The target is a diguanylate cyclase from Burkholderiaceae, possibly a single domain of it.

Target sequence: MIVLDVDGLKAVNDLRGHAAGDQLIRAAANMLQSTLRDGTDHVFRIGGDEFAVVIDAPTFNMERWVEDRAQSWRGEIRRIGFPEAGISWGTARFSEANGTIDGWVSLADQRMYTAKRTAAVHR

Starting nanobody, numbered sequentially along the chain: QVQLVESGGGLVQAGGSLRLSCAASGFTDRPLLMAWYRQAPGKEREWVAAILVVLDVTKYADSVKGRFTISRDNAKNTVYLQMNSLKPEDTAVYYCYVFGAGRYWGQGTQVTVSA

Co-folded model of the target and the binder:
């Protein structure tokens, strides 16, 4: 499971209006879904600026998979007119979650939030 | 032991409605995700709708958006697909899918939409 946050959505909404923020979110959703065209992988919008990606492919490394794509995703968001936006994410496998679905979701979310805060501190 | 029992398929005229049900039993925890897939003769299986159960969030394939609604009964471990404004191209075997600690598929229910 991967949890992602679109950084800078509030700024886009505040400066350019909610229609622009909606365009950013739709563009992010489309980019994520186009990466996952395998039929059993799903992108969900779980909040105003958050997505959950459920990957049914236990044989590959989800963190490496995201890392390989994150620069491309950030670049595409900027290229389509949102230079202030970025992405932050966290990943979790079910095996790390002590056998609970709620723990699995919480672990991915916590890792995303930690990564977001660590990036902000180092800047 | 996990079991998925699908029901509600049948024959309906274009523009009509059907409601599919999938009763899930044998889970020790609530599933992460429940979904509907469909497969027409000679075509690959395609995703239709999904619900992320733990967060109660839904999504739909573009071809069914605005016509189909996925829902869940919290008191029963059952997921529904309400299909409105049905078209002949919606004709397929519809499969329930559950994802959590494992992957589980139903046996399918036939939906036939006549012109």
């Amino acid at each position: 499971m991967i949890v992602l946050d679109v950084d800078g959505l509030k700024a886009v909404n505040d400066l350019r209006g909610h229609a622009a923020g909606d365009q950013l979110i739709r563009a992010a959703a489309n980019m994520l879904q186009s990466t996952l065209r395998d039929g059993t992988d799903h992108v969900f919008r779980i909040g105003g600026d958050e997505f959950a990606v459920v990957i049914d492919a236990p044989t590959f490394n989800m963190e490496r998979w995201v890392e390989d794509r994150a620069q491309s995703w950030r670049g595409e968001i900027r290229r389509i007119g949102f230079p202030e936006a970025g992405i932050s994410w966290g990943t979790a496998r079910f095996s790390e979650a002590n056998g609970t679905i709620d723990g699995w979701v919480s672990l991915a979310d916590q890792r995303m939030y930690t990564a977001k805060r660590t990036a902000a501190v180092h800047r | 032991q996990v079991q998925l029992v699908e029901s509600g398929g049948g024959l309906v005229q274009a523009g009509g409605s059907l409601r599919l049900s999938c009763a899930a039993s044998g889970f020790t925890d609530r599933p992460l995700l429940m979904a509907w897939y469909r497969q027409a003769p000679g075509k690959e299986r395609e995703w239709v709708a999904a619900i992320l159960v733990v967060l109660d969030v839904t999504k739909y394939a573009d071809s069914v958006k605005g016509r189909f609604t996925i829902s869940r009964d919290n008191a029963k471990n059952t997921v529904y697909l309400q299909m409105n404004s049905l078209k002949p191209e919606d004709t397929a075997v519809y499969y329930c899918y559950v994802f959590g600690a494992g992957r589980y598929w139903g046996q399918g229910t036939q939906v036939t939409v006549s012109a």

Every structure and binding outcome here is a computed prediction, and none has been measured.

Trial 1 makes four swaps: L32M, I51W, L52M and V57M. Binder Leu32, in CDR1, rests against target Val54, Ile101 and Trp104. In CDR2, Ile51 grazes target Phe44, Leu52 packs against it, and Val57 touches both Phe44 and Ile46. The variant should bind less avidly than the starting design, which remains the reference, meaning the best design so far. No reliable pose emerges, and no single swap can be blamed.

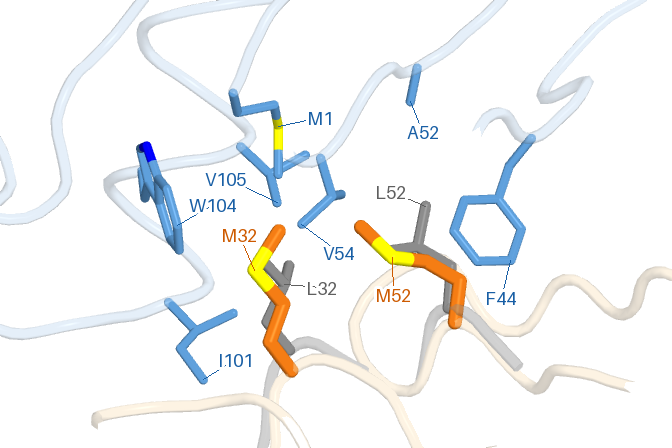
L32M and L52M near target Phe44, Val54 and Trp104, with old side chains gray, new ones orange and target residues blue. Only one of the repeated predictions is pictured each time, with dashes for its possible hydrogen bonds; only those that persist from model to model count as bonds in the text.

Trial 2 tests L52Y, changing only the binder leucine that meets target Phe44. Next to the reference, this variant is predicted to bind worse. Its placement is uncertain, but a rigid ring with a polar tip may fit poorly where leucine sits.

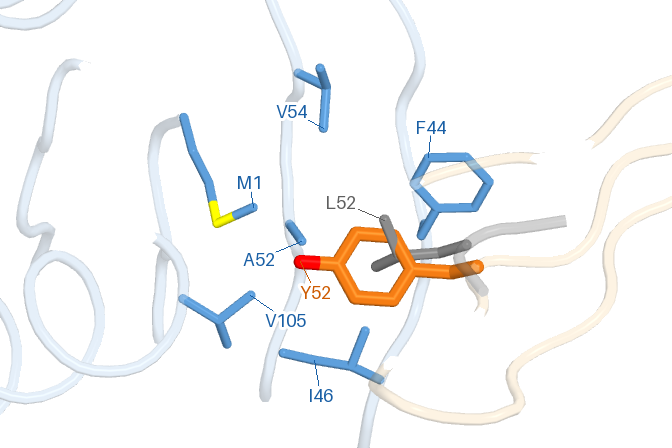
L52Y with target Phe44, Ile46 and Val54.

Trial 3 is A101M, in CDR3, where the alanine lies against target Phe94. Predicted binding is worse than that of the reference. There is no dependable pose to inspect, though the site may suit a methyl group better than a long chain.

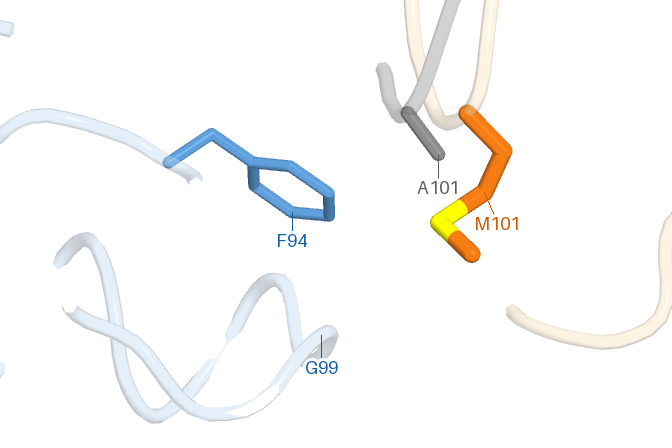
A101M with target Phe94 and Gly99.

Trial 4 combines L32W, V54L, K59S and G100M. Binder Leu32 sits on target Val54, Ile101 and Trp104, and binder Val54 on target Ile101 and Val105. Binder Lys59 hydrogen-bonds to target Gln33 and the Val43 backbone while lying along Val43 and Phe44, and binder Gly100 skims target Ile101 and Trp104. In comparison to the reference, the variant shows a predicted loss of affinity. It finds no convincing pose. Added bulk or the loss of lysine's contacts could be responsible.

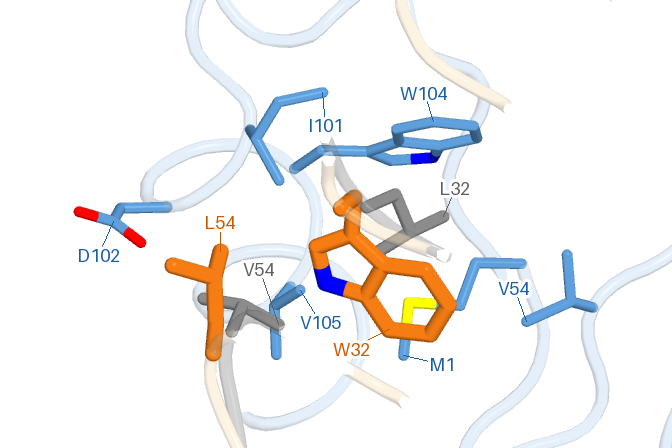
L32W and V54L, overlaid on the earlier pose, with target Ile101, Trp104 and Val105.

Trial 5 is L52I, again at the contact with target Phe44. There is reason to expect that it weakens binding. The complex cannot be modelled with confidence. Isoleucine is leucine's isomer but branches closer to the backbone, so shape probably matters here as well as hydrophobicity.

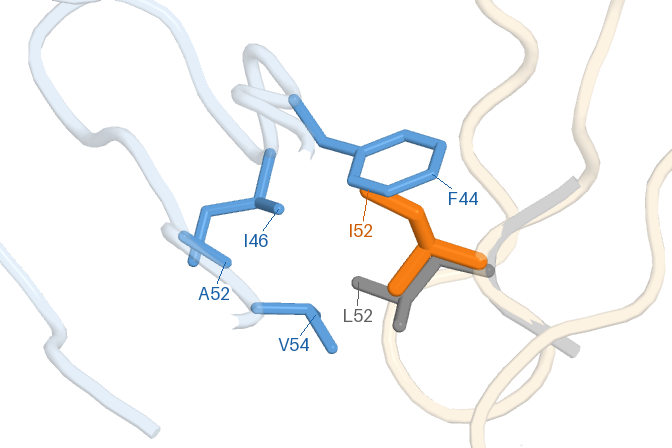
L52I, overlaid on the earlier pose, with target Phe44 and Ile46.

Trial 6 is I51L, at a CDR2 residue that only brushes target Phe44. The swap is predicted to compromise affinity. No trustworthy pose results, and so faint an original contact does not explain the loss.

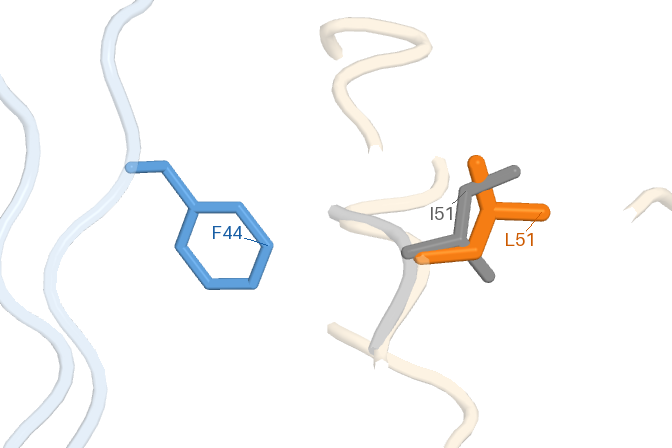
I51L, overlaid on the earlier pose, with target Phe44.

Trial 7 is L55I, in CDR2, where the leucine packs against target Ile46. This binder should bind less avidly than the reference. Its pose is unresolved, but moving the branch toward the backbone may shorten the side chain's reach.

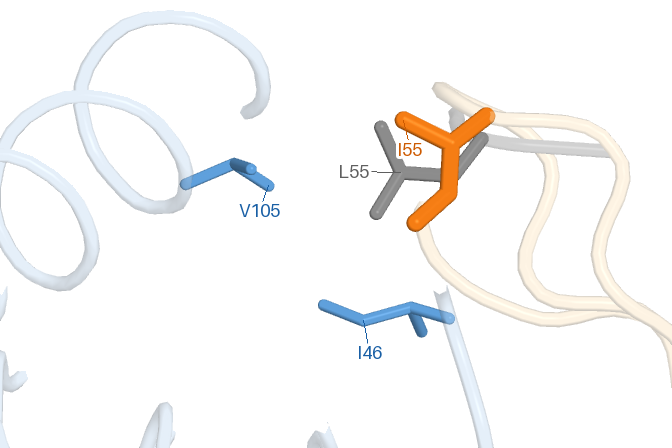
L55I with target Ile46 and Val105.

Trial 8 makes the swap L55F at the same contact with target Ile46. Next to the reference, the variant is predicted to bind far better, and it becomes the new reference. Binder Phe55 keeps target Ile46 and also reaches Val105. Elsewhere, binder Asp29 gains packing against target Ile101, while binder Leu33 loses target Val54 and binder Val54 loses target Ile101. The likely advantage is a ring broad enough to bridge two hydrophobic residues, which leucine does not do.

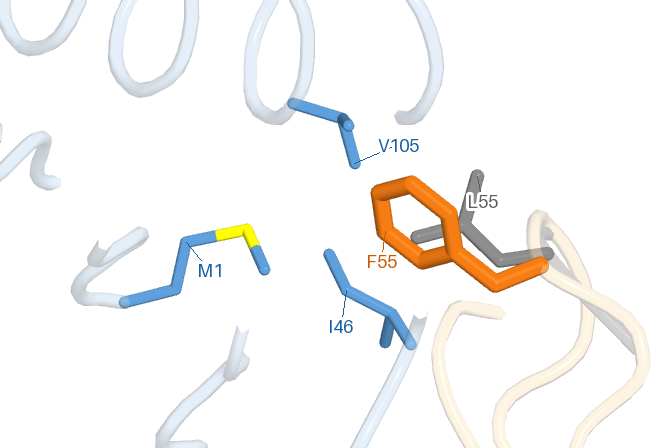
L55F with target Ile46 and Val105.

Trial 9 brings V57I together with three CDR3 swaps, F99M, G100A and R103G. Binder Val57 touches target Phe44 and Ile46, and binder Phe99 covers target Val54, Asp56 and Trp104. Binder Gly100 skims target Ile101 and Trp104, and binder Arg103 packs and forms a salt bridge with target Asp56. Predicted binding is better than that of the reference, so all four swaps are carried forward.

Binder Ile57 and Ala100 keep their predecessors' contacts, Met99 trades target Trp104 for Ile55, and Gly103 hydrogen-bonds to target Asp56 through its backbone. Binder Tyr37, Tyr97 and Trp105 all gain contact with target Thr40. A slimmer, more flexible CDR3 may let this face settle closer, though no one swap can take the credit.

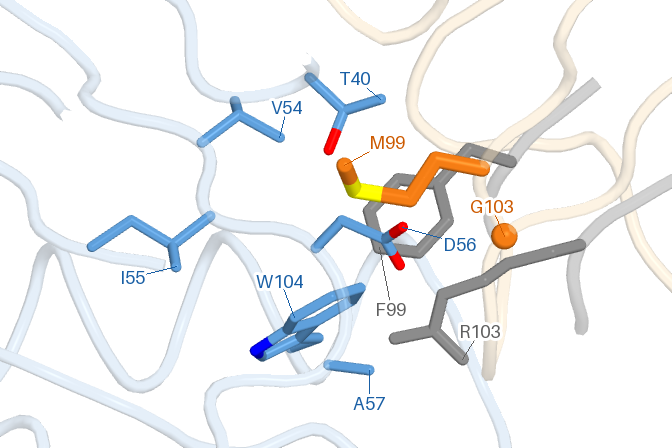
F99M and R103G with target Thr40, Val54, Ile55, Asp56 and Trp104.

Trial 10 is L32F, where the leucine meets target Val54, Ile101 and Trp104. In comparison to the reference, the variant shows a large predicted loss of affinity. The ring keeps all three partners, and packing is gained between binder Asp29 and target Phe94 and between binder Val54 and target Ile101. However, binder Asp29 loses its hydrogen bond to the target Ile101 backbone, and binder Arg30 loses its salt bridge to target Asp102. The extra bulk probably shifts CDR1 off these polar anchors.

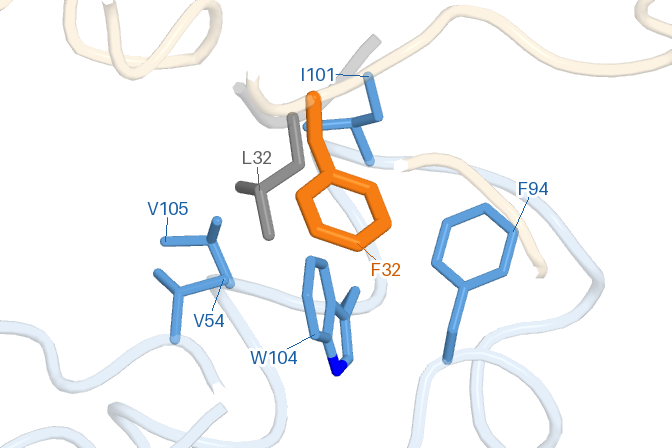
L32F with target Val54, Ile101 and Trp104.

Trial 11 combines D29S, F55L, A100G and G102S. Binder Asp29 packs against target Ile101 and hydrogen-bonds to its backbone, while binder Phe55 spans target Ile46 and Val105. Binder Ala100 lightly touches target Ile101 and Trp104, and binder Gly102 grazes target Asp56. There is reason to expect much weaker binding. No credible pose is found. Undoing L55F is a plausible cause, but it is not isolated here.

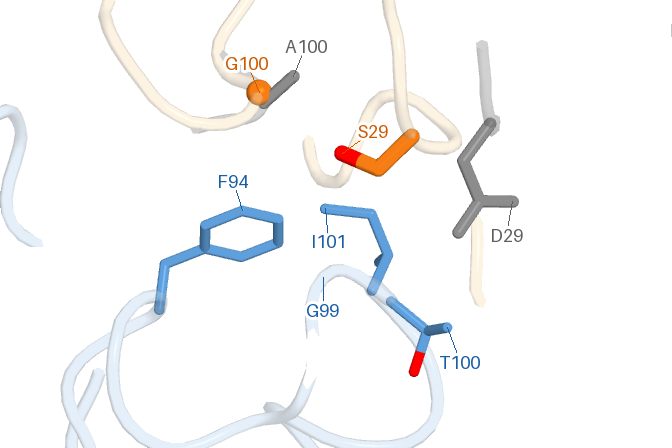
D29S and A100G, overlaid on the earlier pose, with target Phe94, Thr100 and Ile101.

Trial 12 is R30I, at the CDR1 arginine that pairs with target Asp102. The swap is predicted to compromise affinity severely. Binder Ile30 just brushes target Ile101, while binder Asp29 picks up target Thr100 and binder Leu32 picks up target Met1. This packing apparently cannot replace the charge pair.

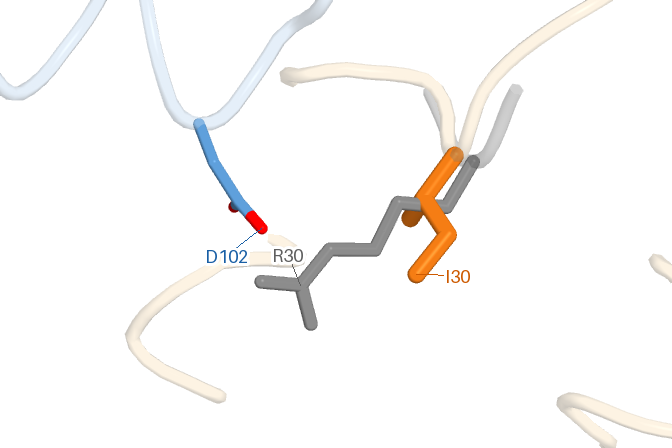
R30I with target Asp102.

Trial 13 repeats L52I on the current reference, where the leucine still meets target Phe44. The variant should bind far less avidly. Once more its pose is uncertain, and the preference for leucine's shape seems to persist despite the changes around it.

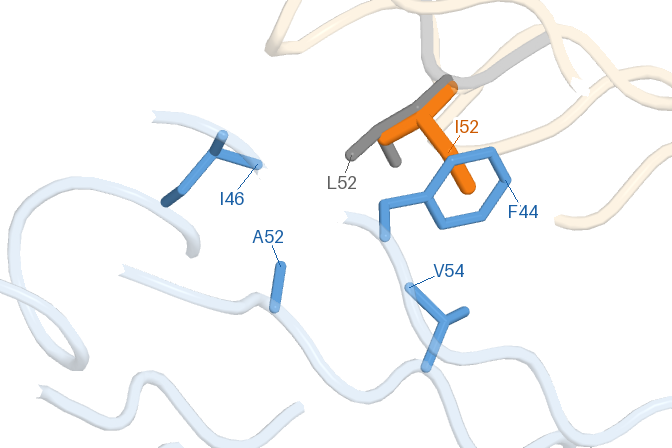
L52I, overlaid on the earlier pose, with target Phe44 and Val54.

Trial 14 combines D29L, P31R, L33Y and G103R. Binder Asp29 holds the target Ile101 backbone, Pro31 grazes that same residue, Leu33 lies on target His42 and Phe44, and Gly103 bonds to target Asp56. Next to the reference, the variant is predicted to bind far worse. Without a reliable pose the cause stays open, although leucine cannot make aspartate's side-chain hydrogen bond.

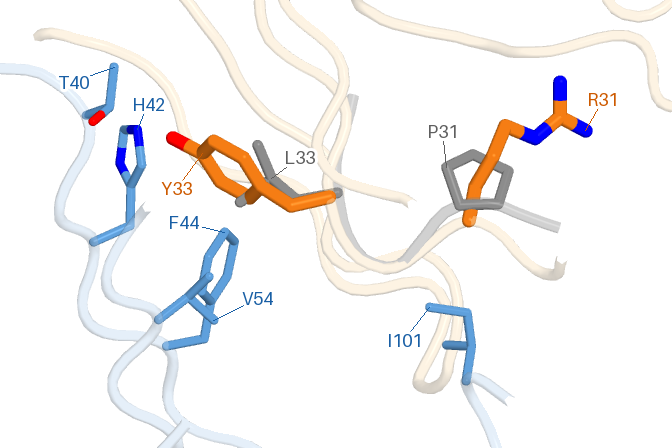
L33Y and P31R, overlaid on the earlier pose, with target His42, Phe44 and Ile101.

Trial 15 combines L32I, L33S, L52P and I57S. Binder Leu32 contacts target Val54, Ile101 and Trp104. The other three share target Phe44, with Leu33 also touching His42 and Ile57 also touching Ile46. Predicted binding is much worse than that of the reference. No dependable pose emerges, perhaps because so much hydrophobic cover around target Phe44 disappears at once.

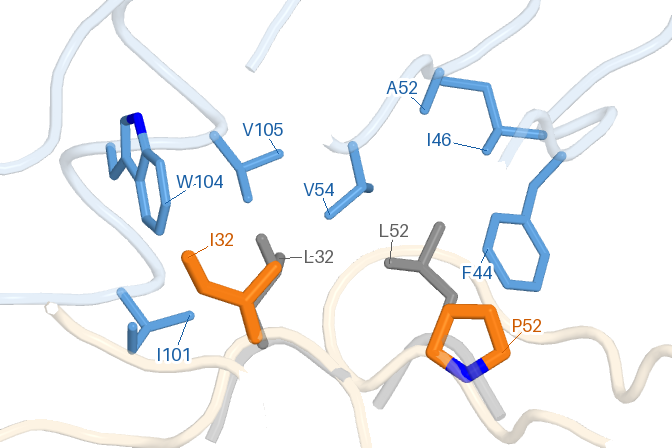
L32I and L52P, overlaid on the earlier pose, with target Phe44, Val54 and Trp104.

Trial 16 is G102I, at a CDR3 glycine that grazes target Asp56. In comparison to the reference, the variant shows a predicted gain in affinity and takes its place. Binder Ile102 is still only marginally in contact, but binder Leu33 regains target Val54 and Met99 now reaches target Trp104. The benefit is probably indirect, since replacing glycine restricts the backbone and may steady the loop.

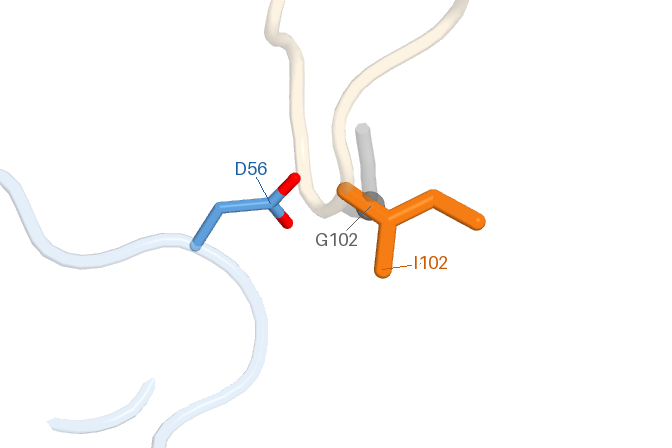
G102I with target Asp56.

Trial 17 is A101I, at the binder alanine facing target Phe94. There is reason to expect weaker binding. The isoleucine touches the same ring and gains no other partner. The contacts do not explain the decline, though crowding would also fit the result with methionine.

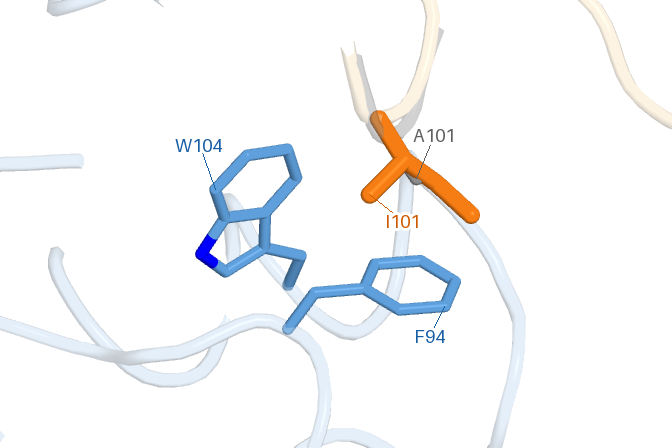
A101I with target Phe94 and Trp104.

Trial 18 is L32P, at the leucine lying on target Val54, Ile101 and Trp104. The swap is predicted to compromise affinity greatly. The proline exchanges target Val54 for Phe94. Binder Val53 and Val54 gain target Ile101 as Asp29 stops packing against it, and binder Ala100 takes over target Phe94 from Ala101. Like phenylalanine, proline seems to disturb a fit that depends on leucine's shape.

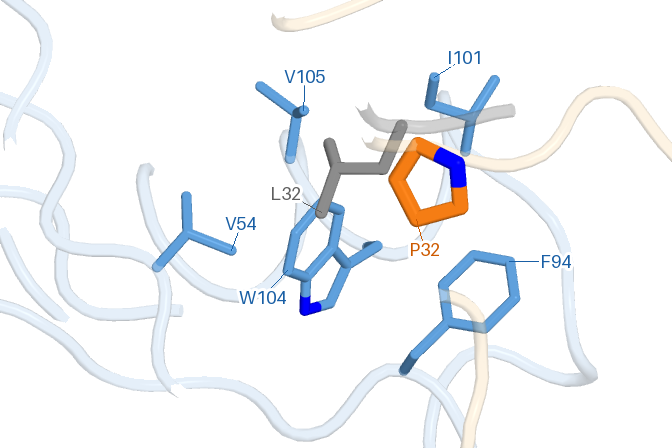
L32P with target Val54, Phe94, Ile101 and Trp104.

Trial 19 is A101L, again opposite target Phe94. This binder should bind far less avidly than the reference. The leucine keeps Phe94 and binder Leu32 gains target Met1, but binder Asp29, Leu33 and Met99 lose their packing against target Ile101, Val54 and Trp104, respectively. All three larger residues tried here fare worse than alanine, which suggests that bulk at this position unsettles the neighboring contacts.

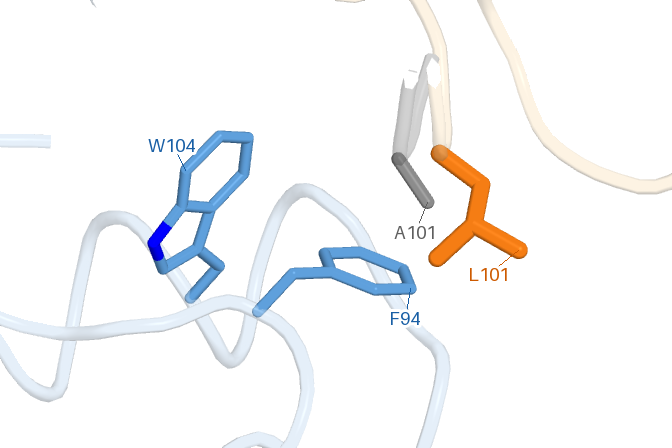
A101L with target Phe94 and Trp104.

The best design is the one from trial 16. It carries L55F, V57I, F99M, G100A, G102I and R103G, has a confidently modelled interface, and is predicted to bind far better than the start.

Final sequence: QVQLVESGGGLVQAGGSLRLSCAASGFTDRPLLMAWYRQAPGKEREWVAAILVVFDITKYADSVKGRFTISRDNAKNTVYLQMNSLKPEDTAVYYCYVMAAIGYWGQGTQVTVSA

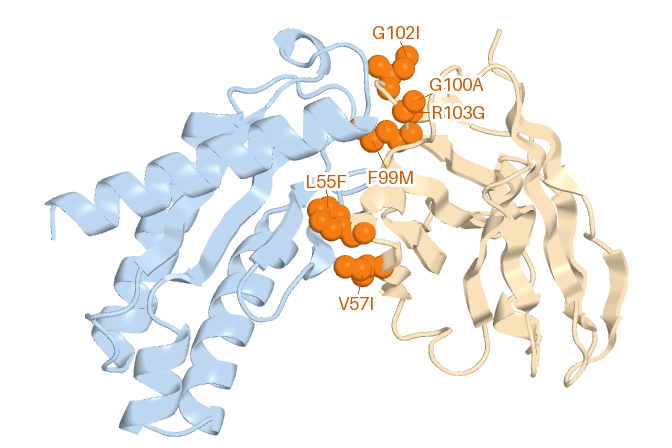
The final complex, with the target pale blue, the binder pale orange and the changed side chains as orange spheres.

For this target, the predictions favor closely fitted hydrophobic packing edged with polar anchors. The binder does best with leucine at 32 against target Val54, Ile101 and Trp104, leucine at 52 against target Phe44, and phenylalanine at 55 across target Ile46 and Val105. In CDR3 they favor a small alanine at 101 facing target Phe94, and isoleucine over glycine at 102. Ile57, Met99, Ala100 and Gly103 are supported only as a group.

At the edges, the predictions favor keeping binder Arg30 paired with target Asp102 and, less directly, binder Asp29 bonded to the target Ile101 backbone. Binder Leu33, Tyr37, Trp47, Ala50 and Lys59 cover the stretch from target Gly39 to Phe44, though none is tested alone. The changes to avoid are added bulk at binder 101, a ring at 32 or 52, loss of the charge at 30, and seemingly harmless exchanges between leucine and isoleucine at 51, 52 and 55.